# A nanobody against a halobacterial output domain

Target sequence: MEPEPRLNATAGSSSPTSVHHDFSGSQTASLAVIETVAAVSRMDPIELPPLYDVINPDALNTLFEPHERRTDSELRIEFSYNGFDIVVREGPEVVVRLED

Starting nanobody: EVQLVESGGGVVQPGGSLRLSCVASRITFSDRSVAWYRQTPGNQRDWLATISIPGNTFYADSVKGRFTVSRDNAKNTVYLQMNSLRPEDTALYYCRDNRDGYWGQGTLVTVSS

The target was a halobacterial output domain-containing protein from Natrialbaceae, possibly just one domain of it. The structures and binding effects described here were all computed, and none was measured. Numbering runs sequentially along each chain and follows no antibody scheme.

The site comprised a target strand around V19–D22, the loop preceding it, and a helix bearing E35, T36 and A39. The nanobody's CDR2 lay along the strand. In its framework, W47 rested against target L7 and V19, and K64 formed salt bridges with target D22 and E93.

## CDR2 and the target strand

The first variant, F58I, replaced a binder ring that packed against target V19, H21, T36 and A39. It was predicted to impair binding. No reliable pose emerged, perhaps because branched isoleucine could not cover the surface between strand and helix as a flat ring did.

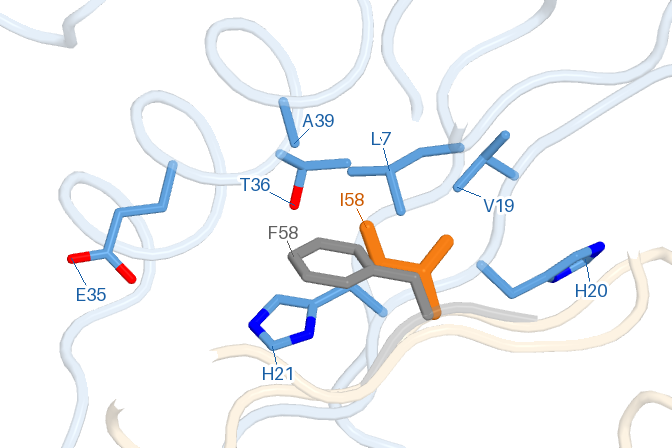
F58I, overlaid on the earlier pose, near target V19, H21, T36 and A39, with the old side chain gray, the new one orange and target residues blue. Here and below, any dashes link polar atoms that lie close in one sampled model; the discussion ignores those that don't recur across predictions.

Y59N changed the next binder residue, whose backbone hydrogen-bonded to that of target H20. Predicted binding was weaker, and the placement became uncertain. Asparagine is a poor strand former and may have supported this pairing less well.

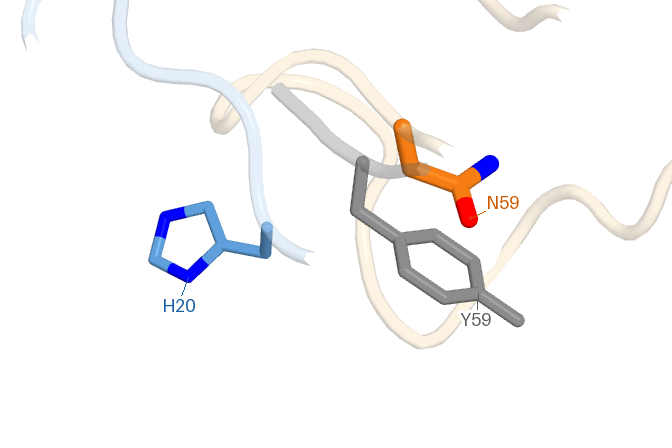
Y59N beside target H20.

## CDR3

Binder G101, which had no consistent target contact, was mutated in G101R. The modelled interface deteriorated, leaving no dependable pose. The contacts offered no explanation, although losing glycine can restrict a loop's conformations.

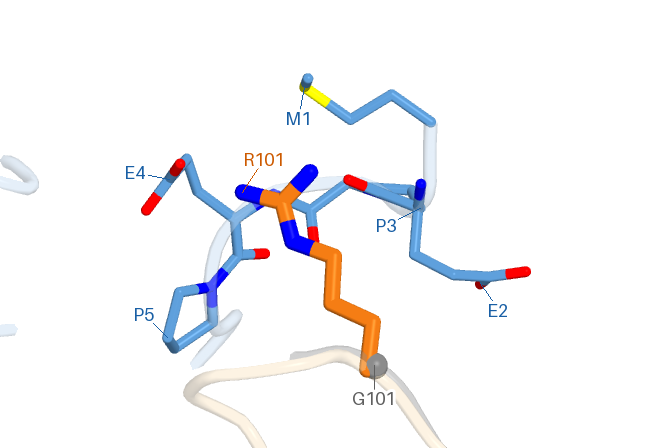
G101R, overlaid on the earlier pose, near target M1–P5.

## CDR2 between strand and helix

Y59L put leucine at the position paired with target H20. The modelled interaction got much stronger, and this variant became the running best. The backbone bond persisted while the pose shifted, letting binder D61 pack against target T17 and pair with the backbone of S18. The benefit probably came indirectly, through this longer stretch of pairing.

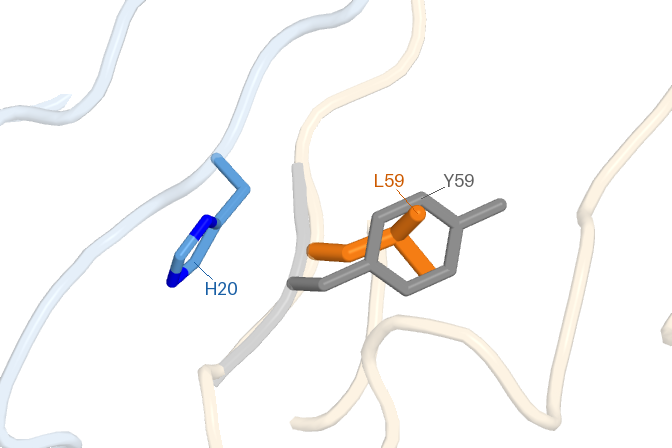
Y59L beside target H20.

On that background, F58I removed a ring now touching target H21, E35, T36 and A39. The mutation was computed to be strongly unfavorable. Again the nanobody had no convincing placement, suggesting that the shifted interface still relied on the ring.

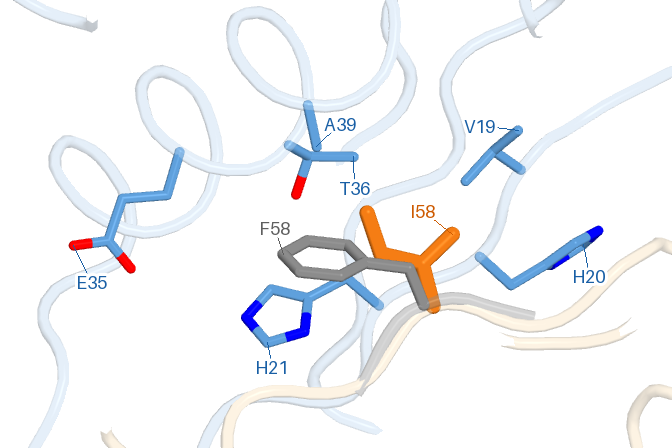
F58I, overlaid on the earlier pose, near target H21, E35, T36 and A39.

Binder N56 packed against target H21 and hydrogen-bonded to E35. With N56R, predicted binding was weaker. Arginine touched H21, Q27 and E35 and made a salt bridge with E35, but binder F58 lost its contact with that glutamate. The long side chain may have gained its charge pair at the expense of neighboring packing.

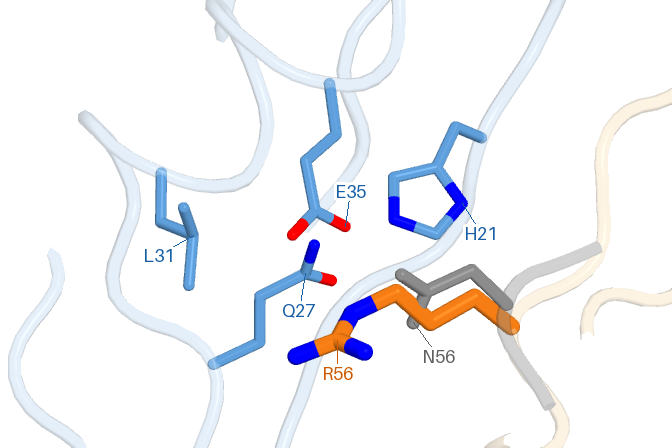
N56R among target H21, Q27, L31 and E35.

N56P placed proline against the same target residues, H21 and E35. The modelled interface deteriorated sharply, and no pose could be trusted. Proline's constrained backbone probably distorted the approach to the strand.

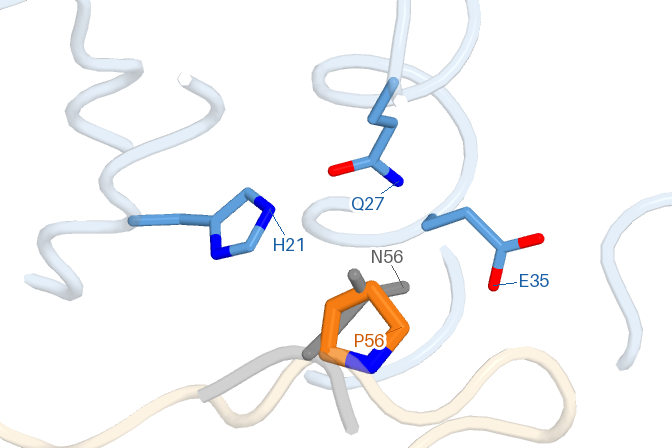
N56P near target H21, Q27 and E35.

## The CDR3 edge

N98D added a negative charge at a binder position with no persistent target contact. It was predicted to improve binding and joined Y59L in the running best. The aspartate only grazed target R6, while binder N56 gained a hydrogen bond to Q27. Attraction to nearby positive charge was plausible, but so faint a contact did not establish it.

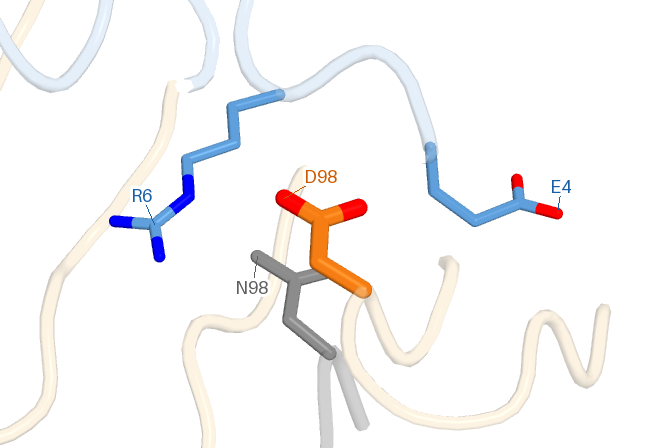
N98D near target E4 and R6.

## CDR2 around target H21

F58M substituted a flexible chain for the binder ring, which now contacted target V19, H21, E35, T36 and A39. Predicted binding was far weaker. Methionine kept all but V19, yet the pose moved: binder D61 gained a hydrogen bond to target T17, and binder T57 lost its backbone bond to H21. The ring's rigid shape apparently helped hold CDR2 in position.

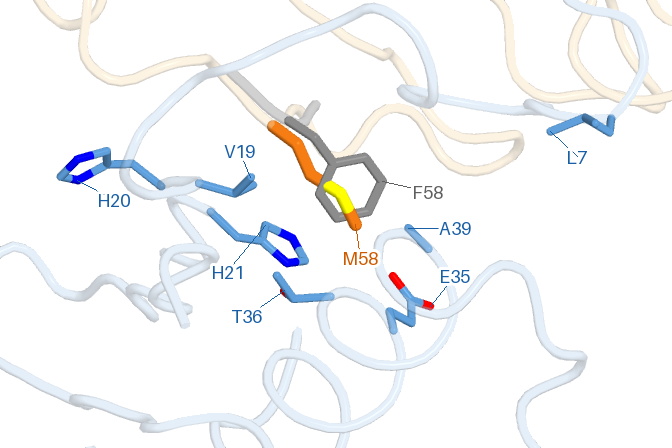
F58M among target V19, H21, E35, T36 and A39.

T57P altered the binder residue whose backbone bonded to target H21. This was computed to be highly unfavorable. That bond survived, though binder N56 lost its bond to target Q27. So small a change hardly explained the result, and backbone strain from proline may have contributed.

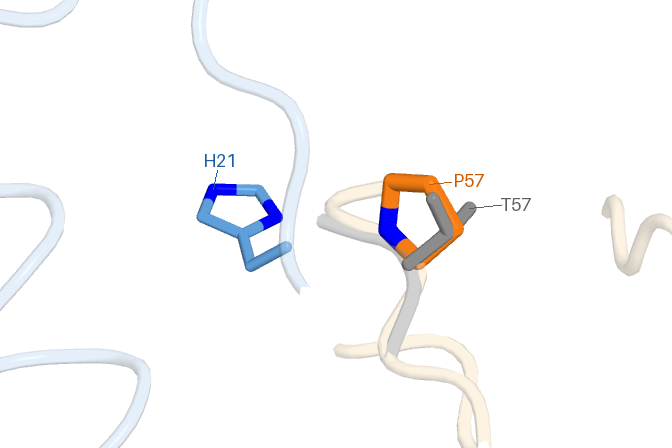
T57P beside target H21.

F58L tried leucine against the patch of target V19, H21, E35, T36 and A39. The modelled interaction got much weaker, with no credible pose. Hydrophobicity alone seemed insufficient here.

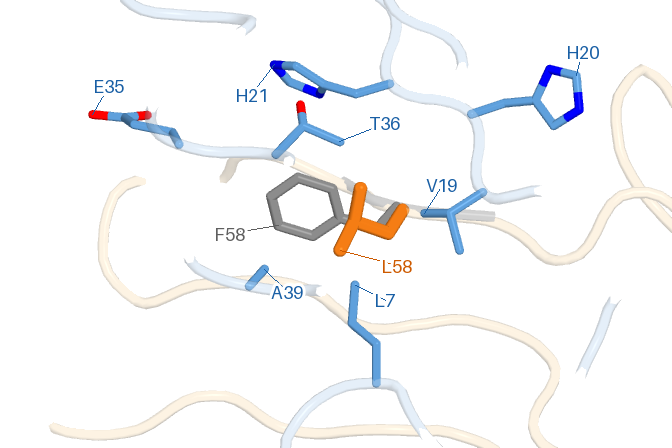
F58L, overlaid on the earlier pose, near target V19, H21, E35, T36 and A39.

N56L removed the binder amide that packed on target H21 and hydrogen-bonded to Q27 and E35. Predicted binding was essentially unchanged, and the running best kept asparagine. Leucine packed against H21 and E35 without those bonds, suggesting that a modest size and an unconstrained backbone mattered more than polarity.

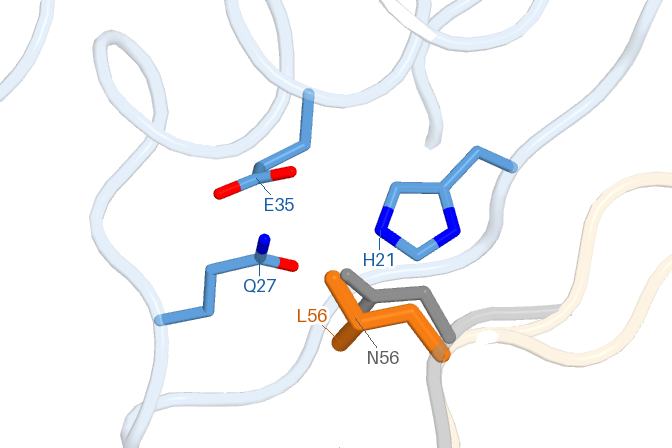
N56L near target H21, Q27 and E35.

## The N-terminal loop and target R42

Binder T50 only brushed target R6 and L7. With T50L the modelled interface improved, and the mutation was carried forward alongside Y59L and N98D. Leucine itself made no steady target contact. However, binder R45 now packed on target S13, W47 paired with the backbone of target S14, and D98 formed a salt bridge with target R42. Leucine may have reshaped the binder face, allowing these neighbors to engage.

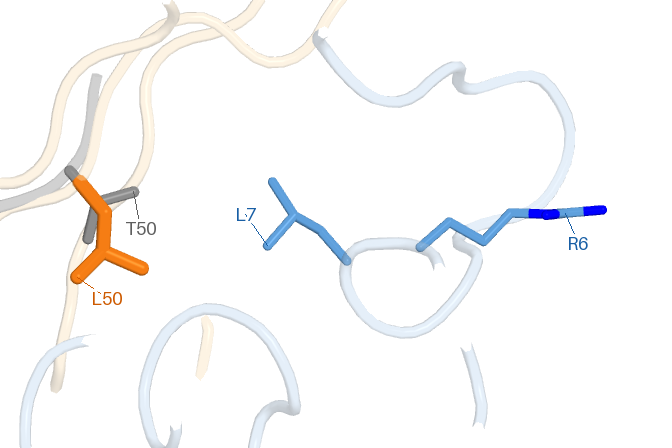
T50L near target R6 and L7.

The reversion D98N neutralized the binder partner of target R42. It was predicted to impair binding. Asparagine held no lasting contact, and since the two side chains are nearly the same size, the charge was the likely source of aspartate's advantage.

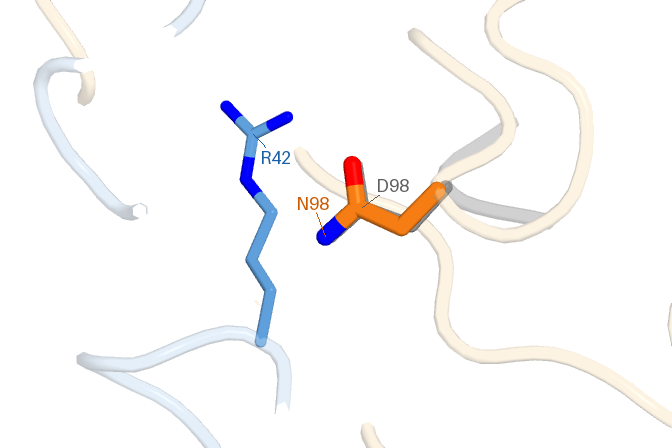
D98N near target R42.

## The strand pairing at target H20

L59Y restored tyrosine where the binder backbone paired with target H20. The modelled interaction stayed about the same, and leucine was retained. Tyrosine kept the backbone bond. Leucine's earlier advantage thus seemed to depend on background: with L50 and D98 present, either large, strand-compatible residue served.

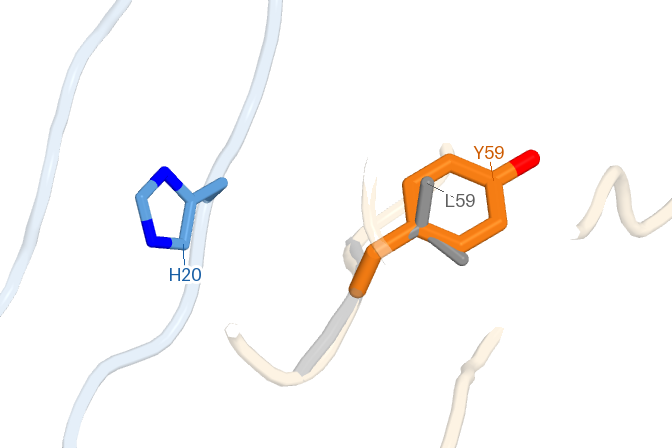
L59Y beside target H20.

## CDR3 and the target helix

D98L replaced the binder carboxylate paired with target R42 by a hydrophobic group. Predicted binding was much weaker. The nanobody adopted a different pose, with L98 against target A59, T62 and L63 and its backbone bonded to T62. Losing the charge while adding an exposed nonpolar group may have favored this poorer arrangement.

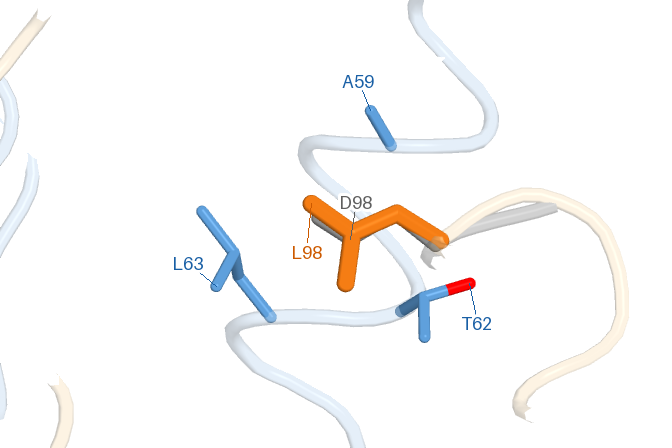
D98L near target A59, T62 and L63, with the earlier binder overlaid on the variant's pose.

F58S put a small polar residue in place of the binder ring on target H21, E35, T36 and A39. The modelled interface deteriorated greatly. No well-defined pose remained, presumably because serine left most of the patch uncovered.

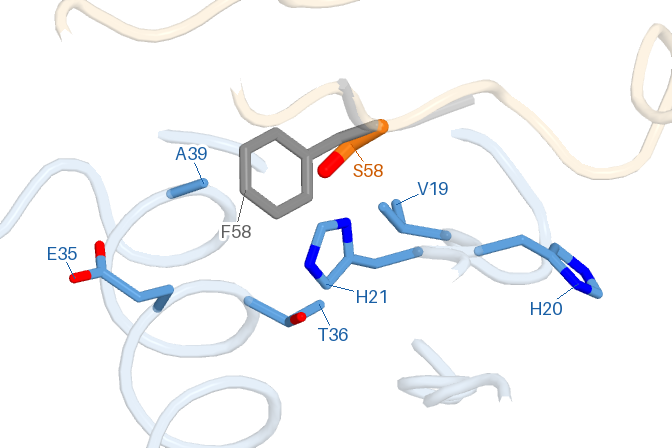
F58S, overlaid on the earlier pose, near target H21, E35, T36 and A39.

## What the target wants

The best design carried T50L, Y59L and N98D. Its interface was modelled with confidence, and its predicted binding was far stronger than that of the starting nanobody.

Final sequence: EVQLVESGGGVVQPGGSLRLSCVASRITFSDRSVAWYRQTPGNQRDWLALISIPGNTFLADSVKGRFTVSRDNAKNTVYLQMNSLRPEDTALYYCRDDRDGYWGQGTLVTVSS

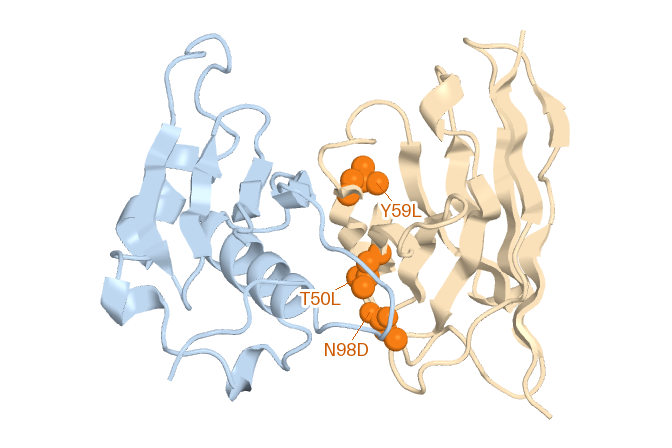
The final complex, with the target pale blue, the binder pale orange and side chains differing from the start as orange spheres.

The predictions favored phenylalanine at binder position 58, bridging target H21 and the helix at E35, T36 and A39. Isoleucine, leucine, methionine and serine all fared worse, and other aromatics went untested. Around it, binder T57, L59 and D61 used their backbones to bond with target H21, H20 and S18. Position 59 suited leucine or, in the final background, tyrosine, and position 56 accepted asparagine or leucine.

They also favored aspartate at binder 98, opposite target R42, and leucine at 50, which seemed to act indirectly. Binder R45 and W47 paired with the target loop at G12 and S14, and K64 met target D22 and E93, although none of these framework residues was varied. Besides replacing F58 or D98, the changes to avoid in these models were proline at 56 or 57, arginine at 56 or 101, and asparagine at 59.